Target, a DnaA C-terminal domain-containing protein from the Parcubacteria group: MKRSLTPREVITTVASYFDISIEDVLGKSREKKLAFPRQIIMFLLREELKLSYPNIGDELGGRDHTTAMHAHTKIATNIDNDLKLKQDLEMIKQRLYANSV

Starting nanobody: QVQLVESGGGLVQAGGTLKLSCAASGSLSGLLAMAWYRQAPGKQRELVASIFSDGSLNYADSVKGRFTISKDNAENTLYLRMNSLKPEDTAVYYCKAVAIRDDEPKDYWGQGTQVTVSS

Modelled complex:
Amino acid sequence: MKRSLTPREVITTVASYFDISIEDVLGKSREKKLAFPRQIIMFLLREELKLSYPNIGDELGGRDHTTAMHAHTKIATNIDNDLKLKQDLEMIKQRLYANSV
Amino acid sequence: QVQLVESGGGLVQAGGTLKLSCAASGSLSGLLAMAWYRQAPGKQRELVASIFSDGSLNYADSVKGRFTISKDNAENTLYLRMNSLKPEDTAVYYCKAVAIRDDEPKDYWGQGTQVTVSS
Repeated sequence: MKRSLTPREVITTVASYFDISIEDVLGKSREKKLAFPRQIIMFLLREELKLSYPNIGDELGGRDHTTAMHAHTKIATNIDNDLKLKQDLEMIKQRLYANSV
Repeated sequence: QVQLVESGGGLVQAGGTLKLSCAASGSLSGLLAMAWYRQAPGKQRELVASIFSDGSLNYADSVKGRFTISKDNAENTLYLRMNSLKPEDTAVYYCKAVAIRDDEPKDYWGQGTQVTVSS
């Protein structure tokens, strides 16, 4: 039986994929190397787990729901014309679902 | 609500230049993104270029280096400057805005402007 993903599994998988620590992802640093992985996490929490935008913000270090809306809009729009982004998302999803039967 | 009106389309020879405008009006709070899409006859609508509220930009590979998206915040007008136009750029070009309404992102579309590039 396929089990439900948890927000922690998404955060852990994306952080590992981009070789960054969970502490840094959940922290307040605005470094560019952290912004894109956070946007990916928020997008996946919305698309794969159907979390509300406020709950997504809570999972990402207590961020505001409008931050989650910005992140989702940016990733959703850019998928249409960014092959590297599509490939990153596919690879991350493969890792997320690797223990499914 | 957000109202979008495109202008600047027309007939141009291959290698030519056009500048499209999209005037945004109405309630403009909560704006997350603006973008240009295009649709050629018999094809699906495709993203051309986008600009986000953080100032970042994105372009379709087919237009990189030829097209430039920009926004004049004082005028609430989105632009698309199209250089080195090709016949395959022939399409109806649509302006899109994404804004927060009722705690959800919502899409708004203009009516489109025709661009025709002759060989």

The site is mostly helical. It includes the target's greasy Y53 and M69, charged R46 and K74, and polar H70, T73, T77, N78 and N81. All structures and binding effects here are computed, not measured.

Numbering is sequential along each chain, not by an antibody scheme. Mutations are made in the best nanobody so far, called the parent sequence.

## Mutant 1

What does L to M at position 31 do?

Prediction: The mutant binds about as well as the parent sequence, which stays. Neither side chain at this CDR1 position touches the target steadily.

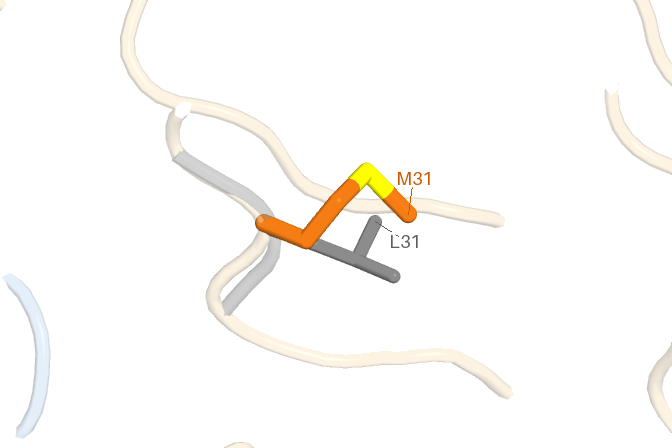
L to M at position 31, with old side chain gray and new orange; target residues, otherwise blue, are too distant to appear. In every panel, a dashed line is a polar contact in that particular model; the discussion ignores those that don't recur across predictions.

## Mutant 2

What about A to Y at position 33 with E to Y at position 104?

Prediction: It binds far worse. A33 in CDR1 grazes target T73, and E104 in CDR3 forms a salt bridge with target R46. The mutant cannot be placed reliably; crowding or lost charge could be responsible.

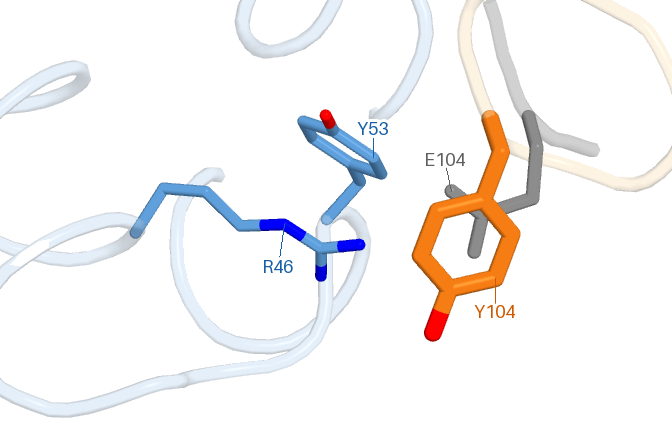
E to Y at position 104, overlaid on the parent's pose, near target R46 and Y53.

## Mutant 3

How do D to E at position 54 and N to I at position 58 fare?

Prediction: Binding is much weaker. In CDR2, D54 pairs with target K74, and N58 hydrogen-bonds to target N78 and N81. The new contacts are uncertain, but glutamate extends the charge farther out, and isoleucine's side chain cannot hydrogen-bond.

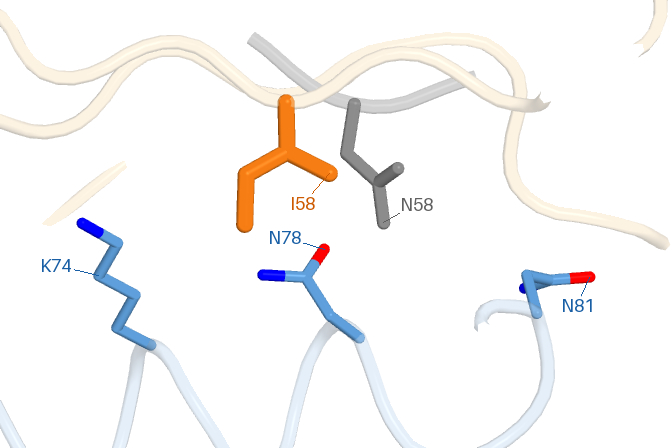
N to I at position 58, near target K74, N78 and N81.

## Mutant 4

What follows from V to T at position 98 and K to Q at position 106?

Prediction: This CDR3 mutant binds worse. Residue 98 still rests against target T73, and residue 106 makes no steady contact either way. However, binder P105 loses its packing against target M69, which may explain the decline.

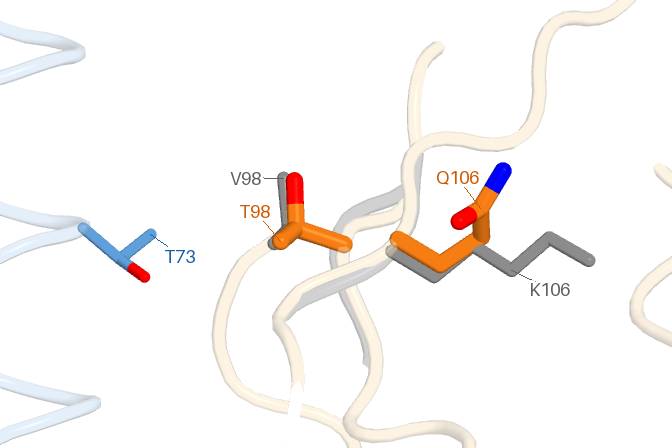
V to T at position 98 and K to Q at position 106, with target T73.

## Mutant 5

What does P to A at position 105 do?

Prediction: It binds far more weakly. The CDR3 proline lies against target Y53 and M69, and alanine yields no dependable arrangement. Less nonpolar surface or a looser backbone could explain this.

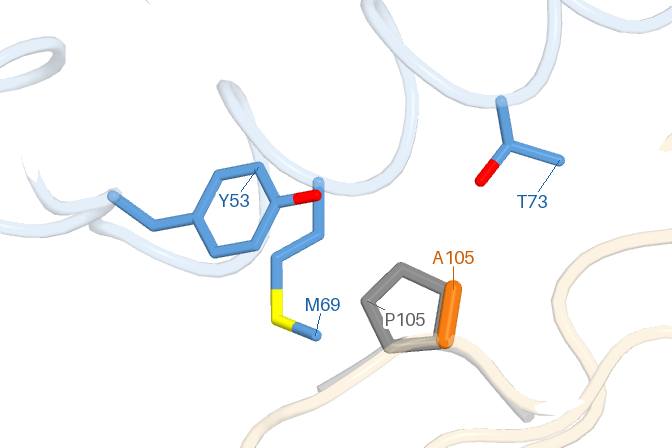
P to A at position 105, near target Y53, M69 and T73.

## Mutant 6

What about L to F at position 31 with P to V at position 105?

Prediction: Binding is about unchanged, and the parent sequence stays. F31 brushes target H70, and V105 keeps the packing against target Y53 and M69, though binder E104 loses its salt bridge. Proline's ring therefore seems dispensable.

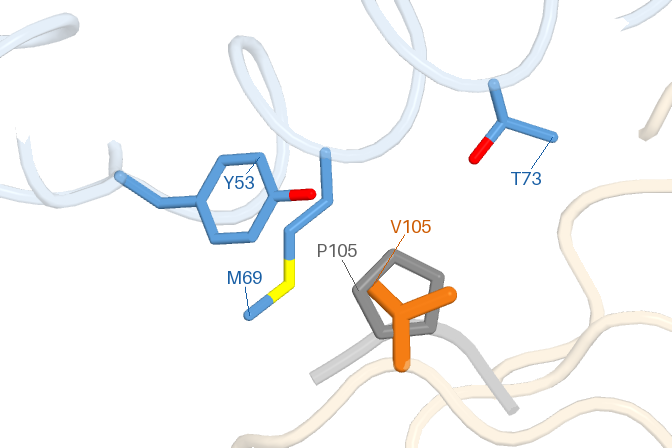
P to V at position 105, near target Y53, M69 and T73.

## Mutant 7

How does P to I at position 105 fare?

Prediction: It binds more tightly and becomes the parent sequence. Isoleucine keeps the contacts with target Y53 and M69 and also reaches H72. A larger branched hydrocarbon probably covers this patch more fully, shielding more nonpolar surface from water.

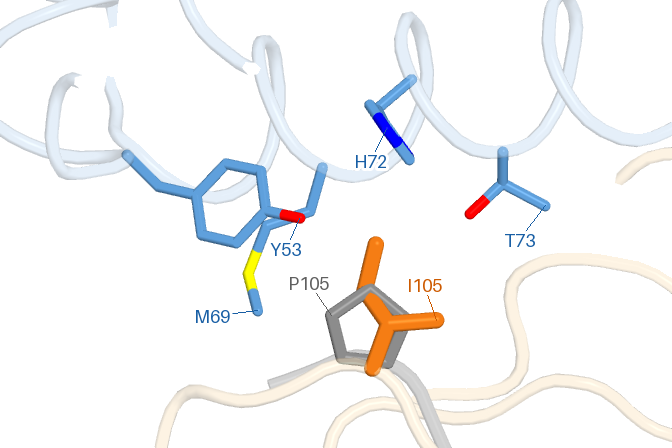
P to I at position 105, near target Y53, M69, H72 and T73.

## Mutant 8

What follows from D to Y at position 54?

Prediction: Binding is far worse, with no trustworthy placement. Bulky, neutral tyrosine cannot replace aspartate's salt bridge to target K74, so this lone mutation suggests that a small acidic residue matters here.

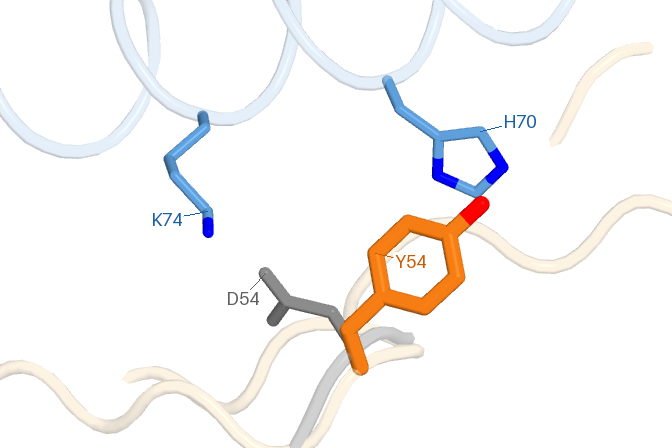
D to Y at position 54, overlaid on the parent's pose, near target H70 and K74.

## Mutant 9

What do S to P at position 56 and I to T at position 105 do?

Prediction: The mutant binds much more weakly, and its contacts are unclear. Proline removes the CDR2 hydroxyl that hydrogen-bonds to target K74, while threonine brings polarity to the residue facing target Y53 and M69. Either could hurt.

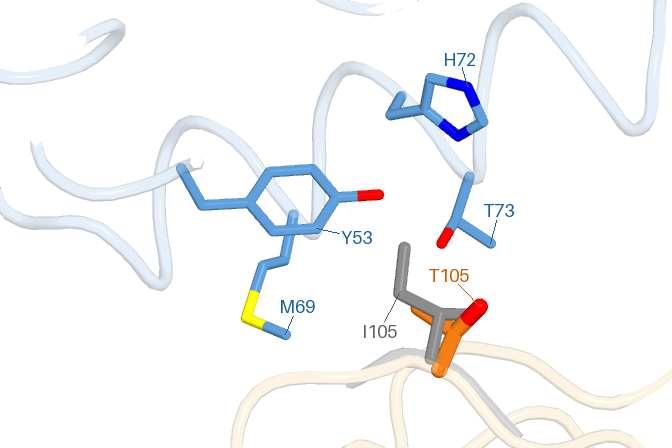
I to T at position 105, overlaid on the parent's pose, near target Y53, M69, H72 and T73.

## Mutant 10

What about L to I at position 32 with S to T at position 53?

Prediction: It binds far worse. Residue 32 in CDR1 keeps target H70 and T73 but loses M69, and residue 53 in CDR2 loses its hydrogen bond to target H70. Binder F52, N58 and E104 lose contacts too, although framework L47 gains a backbone hydrogen bond to target N81. Branching near the backbone may shift the whole fit.

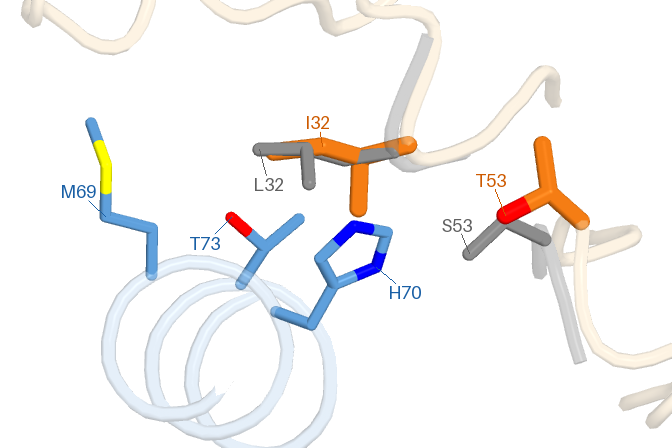
L to I at position 32 and S to T at position 53, near target M69, H70 and T73.

## Mutant 11

How do I to L at position 100 and D to E at position 103 fare?

Prediction: Binding is much weaker. In CDR3, I100 sits against target T66 and M69, while D103 skims target Y53, H65 and M69. No reliable complex emerges. Both mutations preserve chemical character, so shape may be the issue.

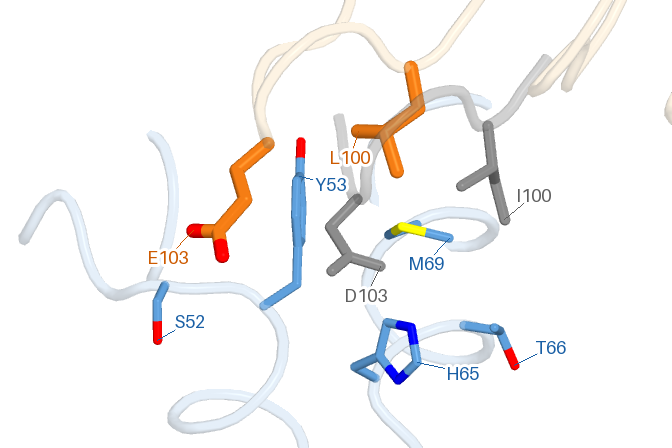
I to L at position 100 and D to E at position 103, near target S52, Y53, H65, T66 and M69.

## Mutant 12

What follows from L to F at position 32 and I to F at position 105?

Prediction: It binds far worse. Both original side chains press against target M69 and its neighbors. The mutant's placement is uncertain, but rigid aromatic rings may not fit where the aliphatic chains do.

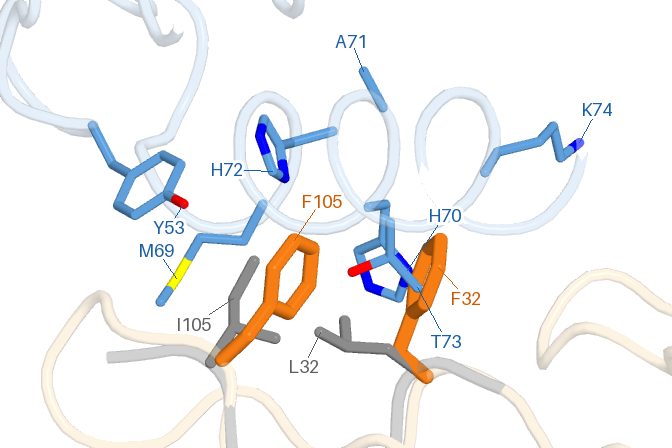
L to F at position 32 and I to F at position 105, overlaid on the parent's pose, near target Y53 and M69 through K74.

## Mutant 13

What do A to G at position 33 and D to W at position 103 do?

Prediction: The mutant binds far more weakly and has no dependable pose. Both original residues touch the target only lightly, so contacts explain little. Glycine's flexibility or tryptophan's bulk might be responsible.

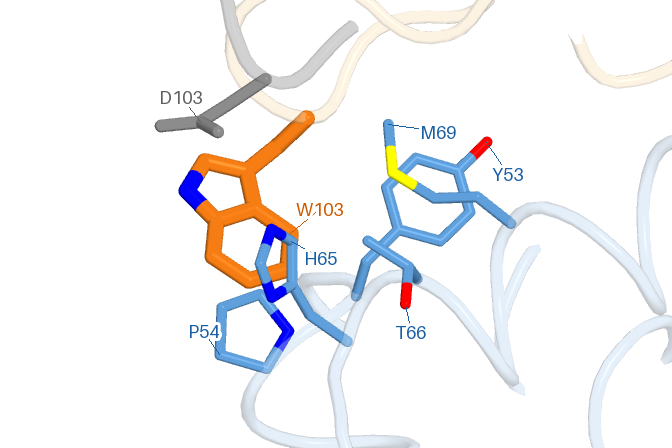
D to W at position 103, overlaid on the parent's pose, near target Y53, P54, H65, T66 and M69.

## Mutant 14

What about S to Y at position 50 with F to L at position 52?

Prediction: It binds much worse. In CDR2, F52 lies across target K74, T77 and N78, and S50 grazes the last two. The new contacts are unknown; tyrosine may crowd the helix, or leucine may cover it poorly.

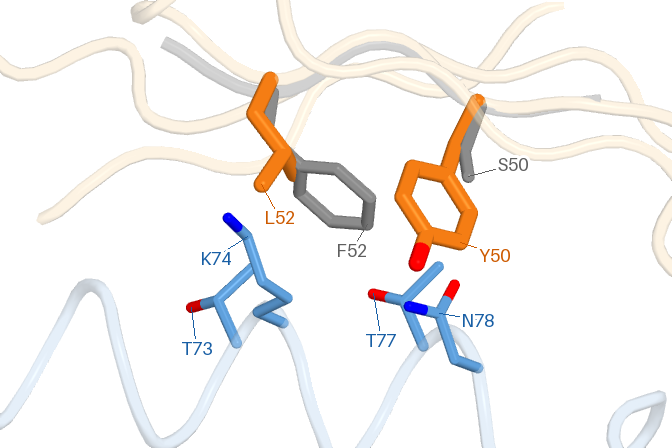
S to Y at position 50 and F to L at position 52, overlaid on the parent's pose, near target T73, K74, T77 and N78.

## Mutant 15

How do S to Y at position 56 and N to V at position 58 fare?

Prediction: Binding is far weaker, with no reliable placement. S56 and N58 hydrogen-bond to target K74, N78 and N81 between them. Tyrosine is probably too long to substitute, and valine's side chain has no polar group.

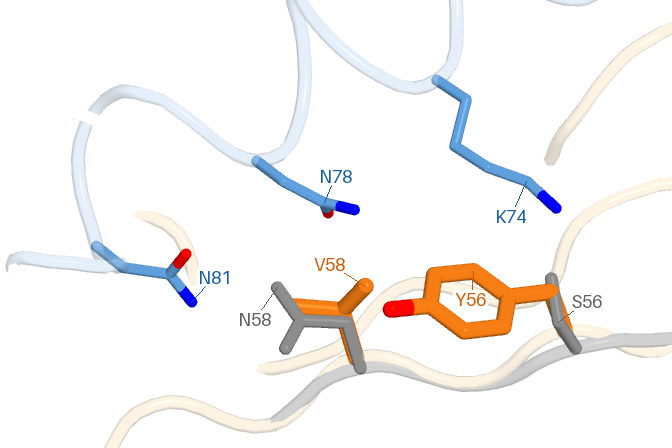
S to Y at position 56 and N to V at position 58, overlaid on the parent's pose, near target K74, N78 and N81.

## Mutant 16

What follows from F to W at position 52 and I to F at position 100?

Prediction: It binds far worse, and its contacts cannot be trusted. F52 already meets target K74, T77 and N78, and I100 meets target T66 and M69. Enlarging either may overfill the space.

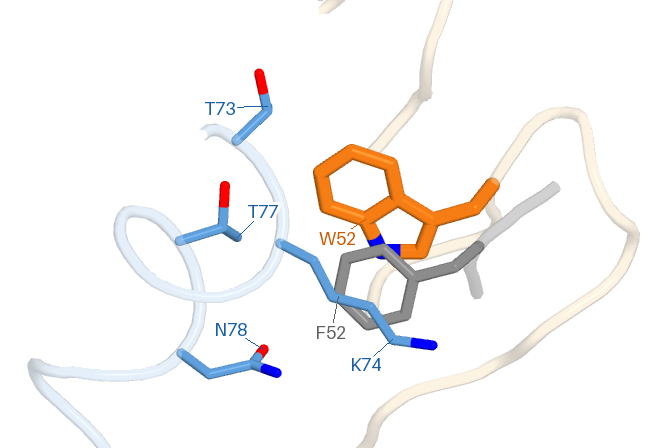
F to W at position 52, near target T73, K74, T77 and N78.

## Mutant 17

What do S to A at position 50 and S to A at position 53 do?

Prediction: The mutant binds better and becomes the parent sequence. Residue 50 still grazes target T77 but no longer N78, and residue 53 trades its hydrogen bond to target H70 for a light touch. The contacts do not explain the gain; perhaps methyl groups are easier to bury here than hydroxyls.

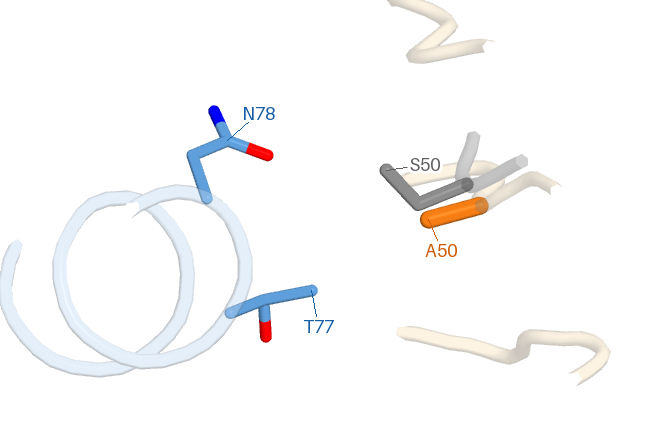
S to A at position 50, near target T77 and N78.

## Mutant 18

What about Y to N at position 59 with I to P at position 100?

Prediction: It binds more tightly, and both mutations are kept. Residue 59 in CDR2 still brushes target N81, and residue 100 still meets target M69. Binder D103, however, gains a salt bridge and backbone hydrogen bond to target R46, plus packing against target S52. Proline may reshape CDR3 favorably, though neither mutation is tested alone.

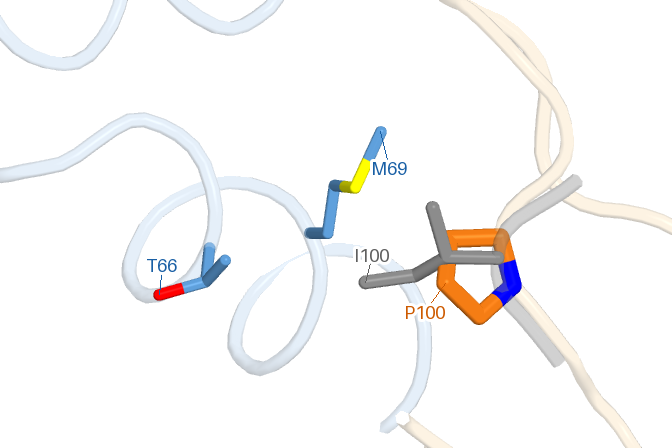
I to P at position 100, near target T66 and M69.

## Mutant 19

How do F to T at position 52 and D to L at position 103 fare?

Prediction: The mutant binds worse. T52 keeps target K74 but loses T77 and N78. L103 lies against target P54 and H65, giving up aspartate's links to R46, S52 and the Y53 backbone. Binder L47 also loses target T77 and N81. Reduced packing and lost charge may both contribute.

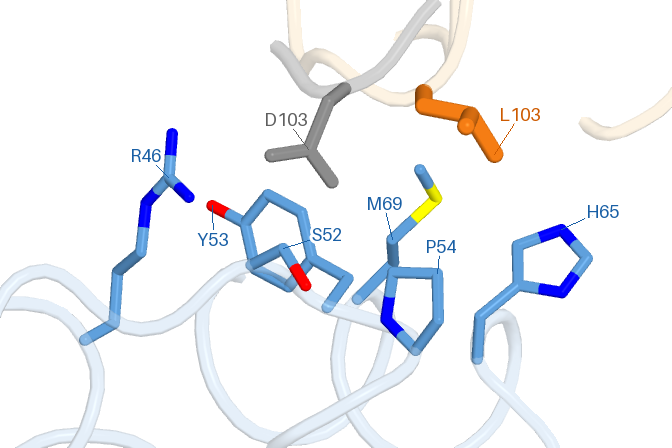
D to L at position 103, near target R46, S52, Y53, P54, H65 and M69.

## What the target wants

The best design is mutant 18: QVQLVESGGGLVQAGGTLKLSCAASGSLSGLLAMAWYRQAPGKQRELVAAIFADGSLNNADSVKGRFTISKDNAENTLYLRMNSLKPEDTAVYYCKAVAPRDDEIKDYWGQGTQVTVSS

It carries S to A at positions 50 and 53, Y to N at position 59, I to P at position 100 and P to I at position 105. It is predicted to bind far better than the starting nanobody, with a confidently modelled interface.

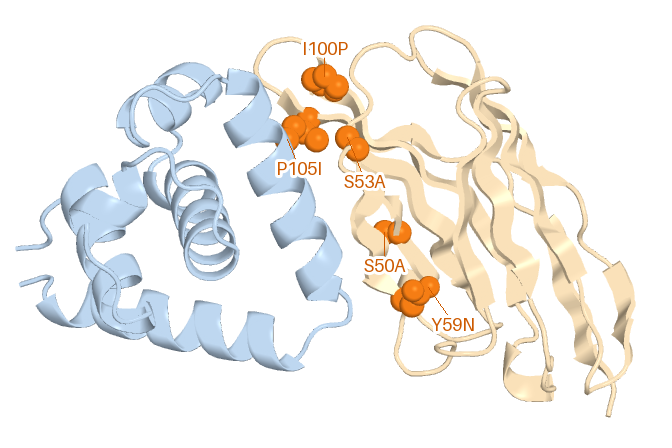
The final complex, target pale blue and binder pale orange, with side chains that differ from the start as orange spheres.

The predictions favor medium-sized aliphatic side chains around target Y53, M69, H72 and T73, supplied by binder L32, V98, P100 and I105. Farther along the helix, they favor binder F52 for packing, D54 and S56 as small acidic and polar partners for target K74, and N58 for hydrogen bonds to target N78 and N81. The binder's acidic D103 and E104 pair with target R46. In the framework, L47 adds packing and Y37 hydrogen-bonds to target D80.

The predictions disfavor alanine at binder position 105 and tyrosine at 54. Paired mutations, where the cause is less certain, also argue for keeping positions 33, 50 and 53 small, preserving the polar side chains at 56 and 58, and avoiding new aromatic bulk where the binder already fits closely.